The target is [ribosomal protein bS18]-alanine N-acetyltransferase from Lachnospiraceae.

Target sequence: MWIRPMLLSDVEAIRRLESDIFSDAWSENNIKDYRVLAYIVFRVNEDEAELFRIATDMQYRGLGCGHKLMNFMISNLRDMKVKKVFLEVRCKNEDAISLYEHYGFKKIGIRKEYYSDPTDDALLMEGYIKC

Starting minibinder sequence: MVEELKQALLEGVLDGVARAEIDVGGRTIRVPLQPDPRIRTYTIQIIIIDSNGNVMTIEIDRRDNRVDVRADEDFQPDFNIRPFR

In silico complex, binder last:
Amino acid sequence: MWIRPMLLSDVEAIRRLESDIFSDAWSENNIKDYRVLAYIVFRVNEDEAELFRIATDMQYRGLGCGHKLMNFMISNLRDMKVKKVFLEVRCKNEDAISLYEHYGFKKIGIRKEYYSDPTDDALLMEGYIKC
Amino acid sequence: MVEELKQALLEGVLDGVARAEIDVGGRTIRVPLQPDPRIRTYTIQIIIIDSNGNVMTIEIDRRDNRVDVRADEDFQPDFNIRPFR
Repeated sequence: MWIRPMLLSDVEAIRRLESDIFSDAWSENNIKDYRVLAYIVFRVNEDEAELFRIATDMQYRGLGCGHKLMNFMISNLRDMKVKKVFLEVRCKNEDAISLYEHYGFKKIGIRKEYYSDPTDDALLMEGYIKC
Repeated sequence: MVEELKQALLEGVLDGVARAEIDVGGRTIRVPLQPDPRIRTYTIQIIIIDSNGNVMTIEIDRRDNRVDVRADEDFQPDFNIRPFR
């Protein structure tokens, strides 16, 4: 079970949660849909990993969910003794590329016209997990 | 409900299904289950955060075809697995 003490760093998410907790009965007429805010999918094989997908809700951009998910992944990968992580991302996905570069991922190659609808090149990136 | 998802994913793994699709909180998450013939073993992890910051994790270990699903007590989104195709 993941403990909300992942709270270690996300002041904005904690603040939002506290606001919801302190909401009075005045919001009882509102039915809120419970939604997935963000998710990450990755594969581990021995000392290497591949990041398949990281996704965040557009309405909640700026809450640091991408960073939170990357931190979760990196922590898990370190515990599993993974040394190297790679990924493929649309070249036009500047937000994702910036996130990956923040975590030390480097561009290592391009696959031309790898994606469709619309056509886009794939940027290959690689990162290393430090002990 | 967590146990039901775990069992369904395990069935897909054992049946050799290439991909599972999990509906969680109005989103569909595609999970690759297909063995990579070049790689003898691997683990797939999925970490999901709901709008309240609660976490659900799914771990699929192809070394022994094990599935583990855990969710914070307050994880609110409904989840289910779509029929395999």

All structures and binding outcomes here are computed predictions, and none has been measured in an experiment.

## I29V

The binder's Ile29, in its second strand, rests against the target's Tyr39. Does predicted binding rise after I29V?

No, it falls, and the starting design remains the running best. The variant cannot be placed reliably on the target, so its contacts are unknown. Valine is one carbon smaller than isoleucine and may cover the tyrosine ring less well.

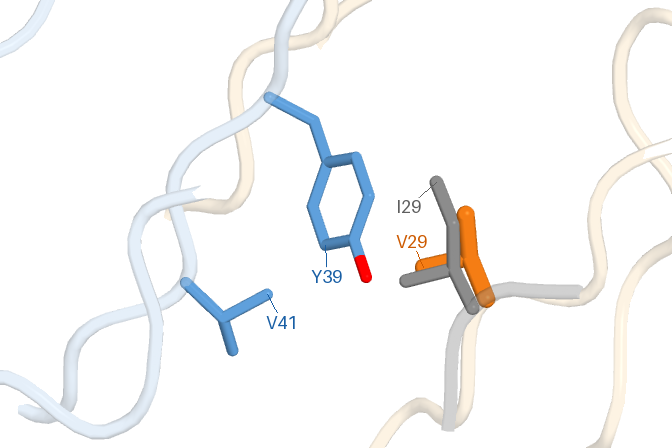
I29V overlaid on the earlier pose, with the old side chain gray, the new one orange, and the target's Tyr39 and Val41 blue. Throughout, dashed lines are the polar contacts of just the one model drawn; only those that persist from model to model count as bonds in the text.

## I29V and D36E

The binder's Ile29 touches target Tyr39, and its loop residue Asp36 forms a salt bridge with target Arg43. Is I29V with D36E good or bad for binding?

Bad, by prediction, and neither swap is kept. No dependable pose emerges. Glutamate preserves the negative charge on a longer side chain, but I29V was unfavorable alone, so D36E need not be at fault.

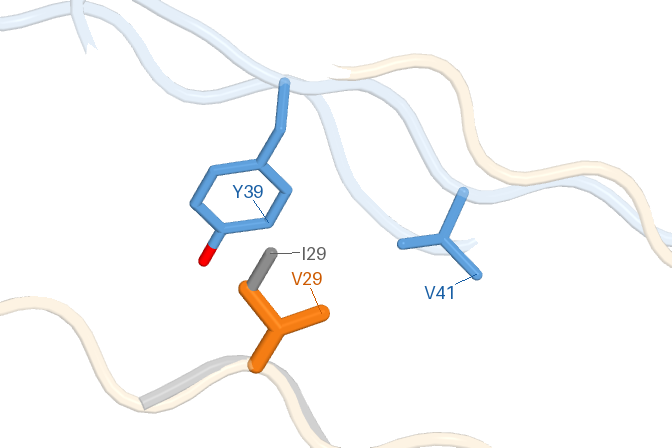
I29V from the paired variant, overlaid on the earlier pose beside target Tyr39 and Val41.

## P32M and Q76W

The binder's Pro32, in the second strand, lies against target Phe52, while its loop residue Gln76 has no lasting contact. Is P32M with Q76W a neutral change for binding?

No, it is predicted to be detrimental and is dropped. The binder's placement becomes uncertain. Proline's compact, rigid ring may suit the aromatic surface better than flexible methionine, though the new tryptophan could also be responsible.

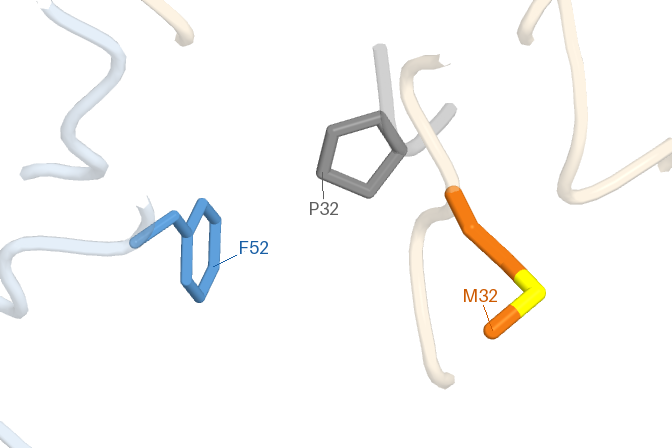
P32M overlaid on the earlier pose beside target Phe52.

## M56A

Met56, in the binder's fourth strand, makes no consistent contact with the target. Should I expect M56A to leave binding intact, or change it?

Expect a change for the better. This variant becomes the running best.

Ala56 does not engage the target either, but the pose shifts. Binder Gly25 gains a backbone hydrogen bond with target Val36, and binder Arg27 trades its salt bridge with target Asp57 for a hydrogen bond to the backbone of target Thr56. The benefit seems indirect, with the smaller side chain perhaps letting the binder settle differently.

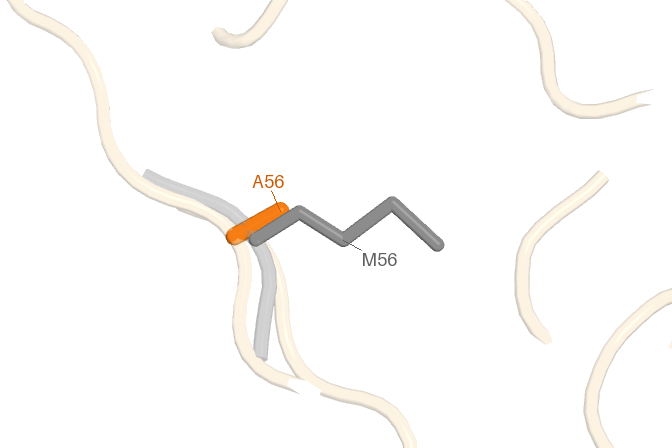
M56A, with no target residue near enough to be drawn.

## G25W and T41Y

The binder's Gly25, in a loop, bonds to the backbone of target Val36. Its Thr41, in the third strand, grazes target Val44, Asn45 and Glu46. Does predicted binding rise after G25W and T41Y?

No, it falls sharply, and both are discarded. Binder Trp25 leans on target Arg35, but the backbone bond is gone, and binder Tyr41 only brushes target Asn45. The pose shifts, and binder Ile39 loses its contact with that asparagine. Glycine may permit a loop shape that tryptophan cannot adopt, although the two swaps cannot be judged separately.

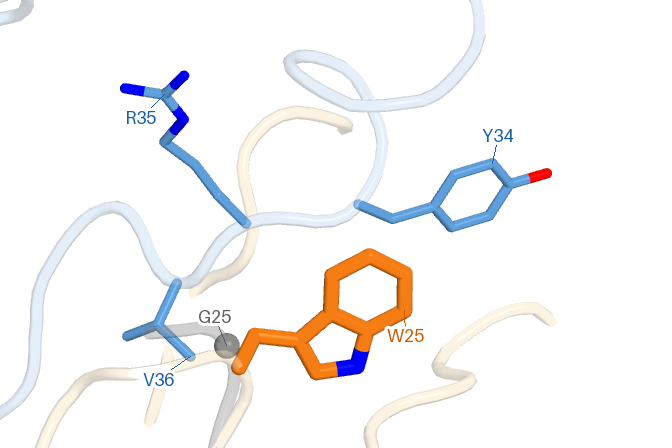
G25W beside target Tyr34, Arg35 and Val36.

## R27Q and S51V

The binder's Arg27, in the second strand, touches target Val36 and Tyr39 and bonds to the backbone of Thr56. Binder Ser51, in a loop, sits against target Arg35 and Leu37 and bonds to the backbones of Asp33 and Arg35. Are R27Q and S51V together good or bad for binding?

Good, in the prediction, and both join M56A in the running best.

Both new residues keep their packing partners, and the backbone bond with target Arg35 survives. The bonds to target Thr56 and Asp33 disappear, as do some third-strand contacts. Valine may suit the nonpolar target Leu37 better than serine does, but the contacts do not clearly explain the gain or assign it to either swap.

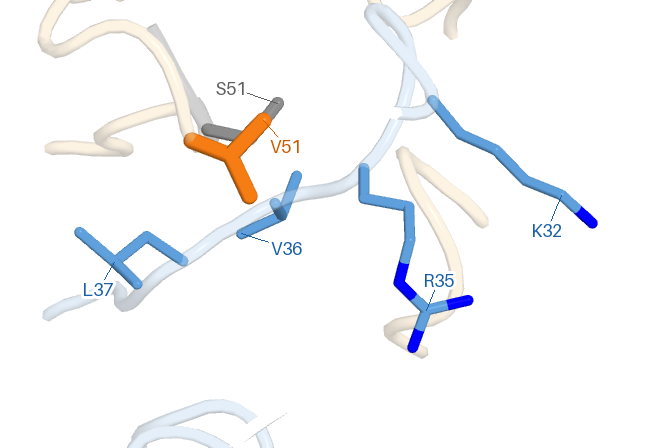
S51V beside target Lys32, Arg35, Val36 and Leu37.

## D50E and D72L

Asp50, at the end of the binder's third strand, lightly touches target Arg35, Val36 and Leu37. Binder Asp72, in a loop, has no regular target partner. Is D50E with D72L neutral for binding?

No, it is predicted to be strongly detrimental, so the running best stands. The binder adopts a different pose, with its Glu50 against target Leu37 and backbone-bonded to Arg35, and its Leu72 grazing target Lys68. These new contacts may come at the cost of a better overall arrangement.

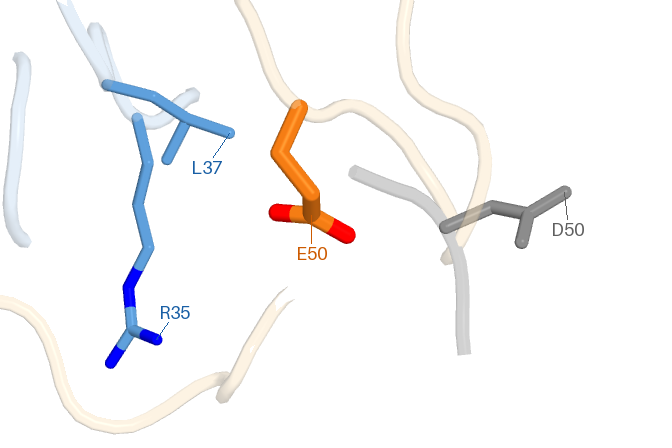
D50E beside target Arg35 and Leu37.

## V51S and Q76D

Binder Val51 nestles against target Arg35 and Leu37, sharing a backbone bond with the arginine, while binder Gln76 skims target Tyr34. Should I expect V51S and Q76D to leave binding intact, or change it?

Expect a change for the worse, so neither is carried forward. In a shifted pose, the restored serine keeps those contacts and adds a hydrogen bond to the backbone of target Arg35. The result fits a preference for a nonpolar side chain here, though the new charge at binder position 76 may matter too.

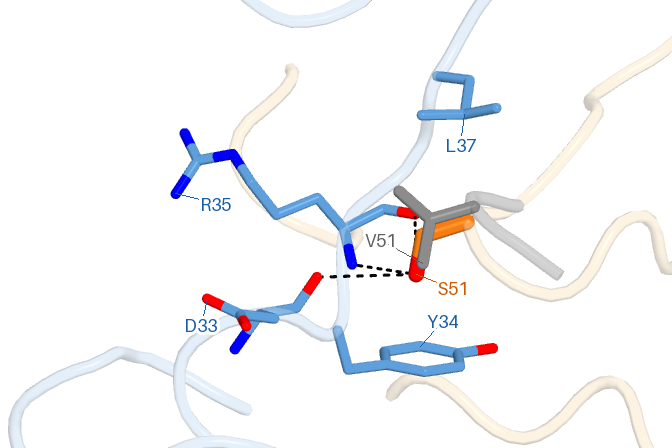
V51S beside target Asp33, Tyr34, Arg35 and Leu37.

## I48Y and I49F

In the binder's third strand, Ile48 meets target Val36 and Tyr39. Binder Ile49 touches target Leu69 and forms backbone bonds with Leu37 and Ala38. Does predicted binding rise after I48Y and I49F?

No, it drops steeply, and the isoleucines stay. The aromatic residues retain those contacts, and binder Phe49 also reaches target Phe72. However, the pose shifts, separating binder Gly25 from target Val36 and binder Pro32 from target Phe52. One or both rings may be too bulky to fit without disturbing other parts of the interface.

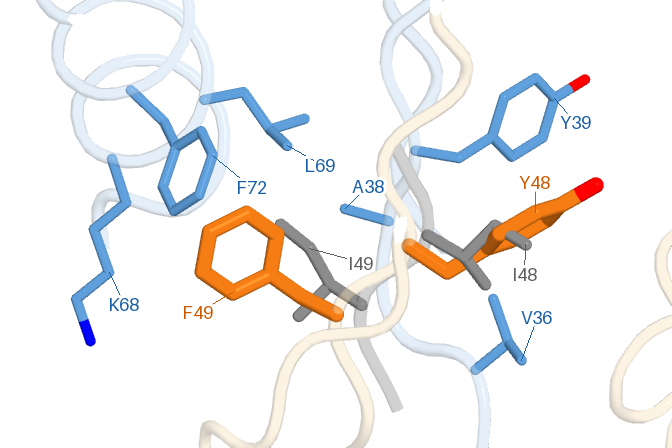
I48Y and I49F among target Val36, Ala38, Tyr39, Lys68, Leu69 and Phe72.

## I46Y and E73D

Binder Ile46, midway along the third strand, presses against target Val41, while binder Glu73 lies in a loop without steady contact. Is I46Y with E73D good or bad for binding?

Very bad, as modelled, and the pair is rejected. There is no trustworthy pose to inspect. A large, polar-tipped tyrosine could crowd the middle of the paired strands, but a contribution from E73D cannot be excluded.

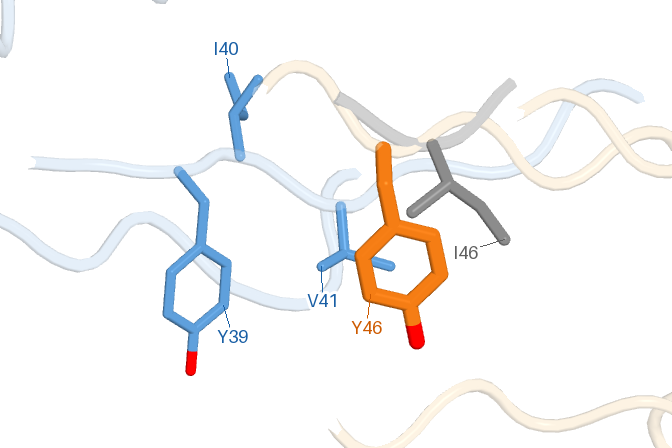
I46Y beside target Tyr39, Ile40 and Val41.

## D50E

Binder Asp50 makes only glancing contact with target Arg35, Val36 and Leu37. Is D50E on its own neutral for binding?

No, it is predicted to be highly detrimental, and aspartate stays. The binder has no reliable placement. This swap alone is enough for a large loss, so it may also explain the earlier result with D72L. Since the charge is unchanged, aspartate's shorter reach probably matters, perhaps in shaping the loop that follows.

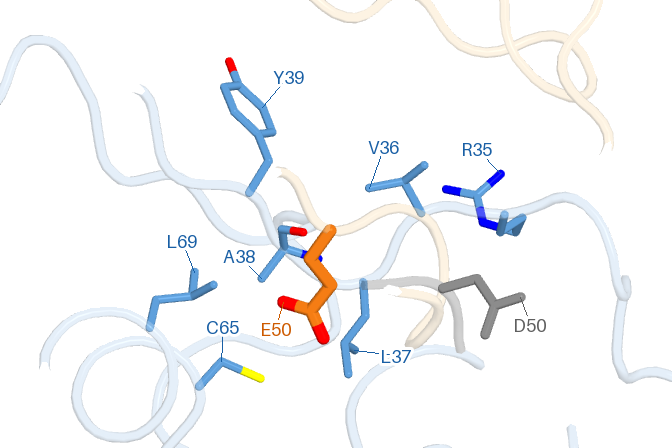
D50E overlaid on the earlier pose near target Arg35, Val36, Leu37 and their neighbors.

## T41S and N65D

In the running best, binder Thr41 hydrogen-bonds to target Asn45, and the binder's loop residue Asn65 has no stable contact. Should I expect T41S and N65D to leave binding intact, or change it?

Expect a large change for the better. Both swaps enter the running best.

Binder Ser41 now has a backbone-mediated bond to target Asn45, while binder Asp65 still lacks a partner. Along the third strand, Gln45 regains a hydrogen bond to target Asn76, Ile47 regains target Leu69, and Ile49 gains packing against target Leu37, though some other contacts lapse. The strand may seat better overall, but neither swap can take sole credit.

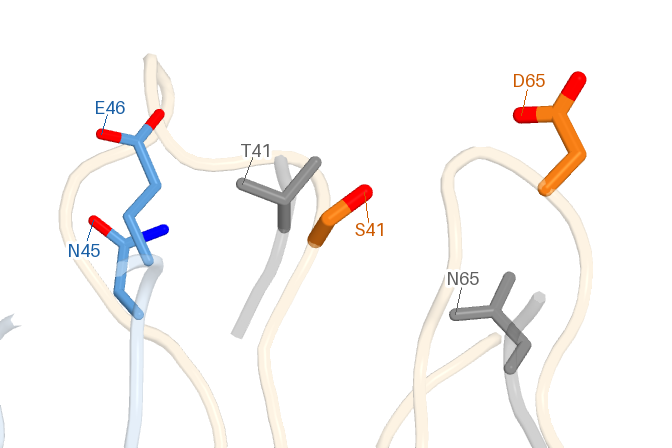
T41S and N65D, with target Asn45 and Glu46.

## Q27V and N52Y

Binder Gln27 lies against target Val36 and Tyr39, while the binder's loop residue Asn52 makes no sustained contact. Does predicted binding rise after Q27V and N52Y?

No, it falls, and the running best is unchanged. Binder Tyr52 finds target Tyr34, but binder Val27 touches only target Val36, and binder Thr28 loses its bond to target Tyr39. Valine may be too short to support this patch, although the added tyrosine could also disturb the fit.

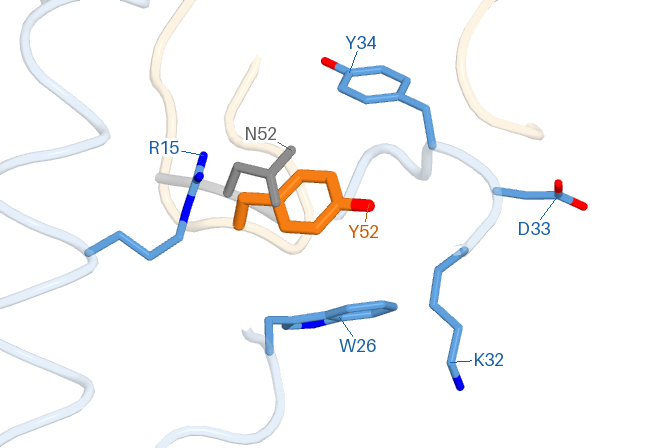
N52Y with target Arg15, Trp26, Lys32, Asp33 and Tyr34.

## P32Y and Q45F

Binder Pro32 touches target Phe52. Binder Gln45, in the third strand, rests on target Phe42, pairs with its backbone and hydrogen-bonds to target Asn76. Are P32Y and Q45F good or bad for binding?

Bad, according to the prediction, and both are set aside. Binder Phe45 holds on to target Phe42 and adds Val44 and Met80, but cannot make glutamine's side-chain hydrogen bond. Binder Tyr32 has no steady contact. Either loss could outweigh the extra nonpolar packing.

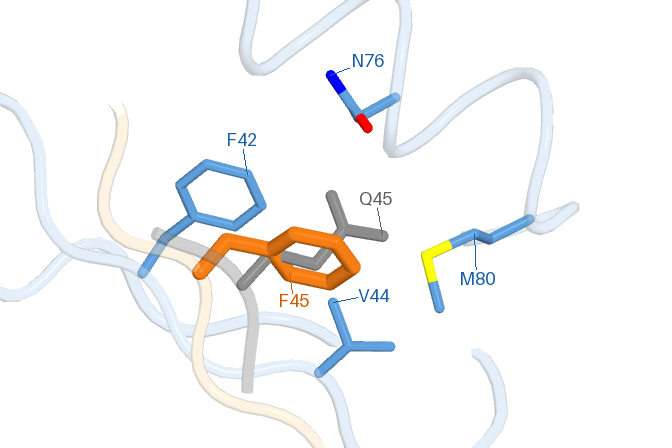
Q45F among target Phe42, Val44, Asn76 and Met80.

## Y42W and I49L

In the binder's third strand, Tyr42 leans on target Arg43. Binder Ile49 contacts target Leu37, Cys65, Lys68 and Leu69, with backbone bonds to Leu37 and Ala38. Is Y42W with I49L neutral for binding?

Yes, it is predicted to be about neutral, and the running best is retained. Tryptophan still offers the arginine an aromatic face, and leucine keeps everything except target Leu69. Both swaps preserve the kind of side chain, which probably explains why the pair is tolerated.

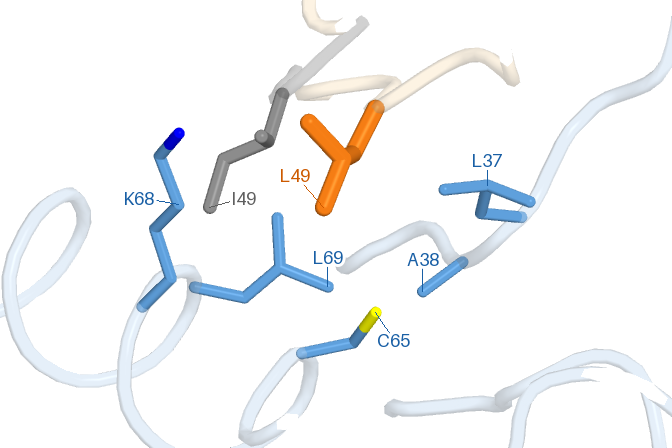
I49L among target Leu37, Ala38, Cys65, Lys68 and Leu69.

## Q27L and P83L

Binder Gln27 touches target Val36 and Tyr39, while Pro83, in the binder's sixth strand, has no persistent contact. Should I expect Q27L and P83L to leave binding intact, or change it?

Expect it to stay roughly intact, so neither is adopted. The pose shifts, with binder Leu27 keeping both partners and reaching target Asp57, and binder Leu83 remaining unengaged. Unlike valine, leucine still reaches target Tyr39, suggesting that length may matter more than polarity here.

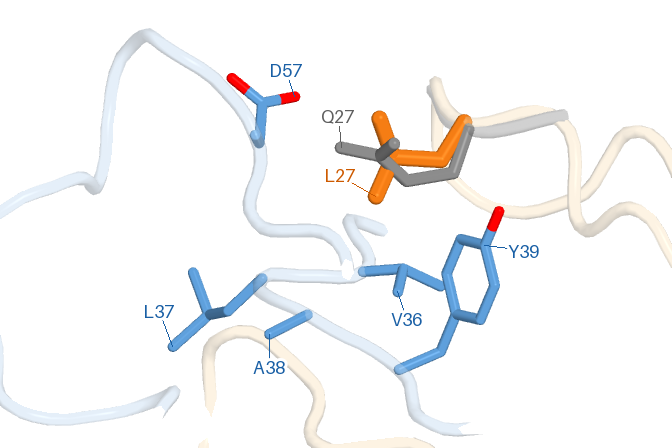
Q27L beside target Val36, Leu37, Ala38, Tyr39 and Asp57.

## What does this target want from a binder?

The best design overall carries R27Q, T41S, S51V, M56A and N65D. It is predicted to bind far better than the start, with a confidently modelled interface.

Final sequence: MVEELKQALLEGVLDGVARAEIDVGGQTIRVPLQPDPRIRSYTIQIIIIDVNGNVATIEIDRRDDRVDVRADEDFQPDFNIRPFR

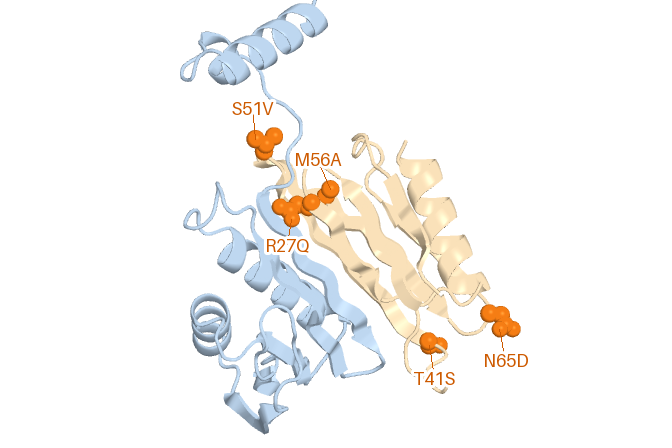
The final complex, with the target pale blue, the binder pale orange and the changed side chains as orange spheres.

The predictions favor a binder strand that pairs along the target's Leu37 to Val44, through the backbones of binder positions 43, 45, 47 and 49. Binder Gly25 and Val51 extend that bonding to target Val36 and Arg35, respectively. Medium-sized aliphatic side chains suit binder positions 46 to 49, with Ile47 and Ile49 reaching the target helix around Leu69. Glutamine at binder position 45 supplies a polar partner for target Asn76, and an aromatic ring at 42 covers target Arg43.

Around this strand, the predictions favor the binder's isoleucine at 29 and especially aspartate at 50, where even conservative swaps hurt, along with alanine at 56, away from the interface. Evidence from paired swaps more tentatively supports glycine at 25, glutamine or leucine at 27, proline at 32, valine at 51, and serine at 41 together with aspartate at 65.

They argue against adding bulk merely to gain contacts. Every variant that puts an aromatic ring at binder position 25, 32, 41, 45, 46, 48, 49, 52 or 76 is predicted to bind worse, though each carries more than one swap.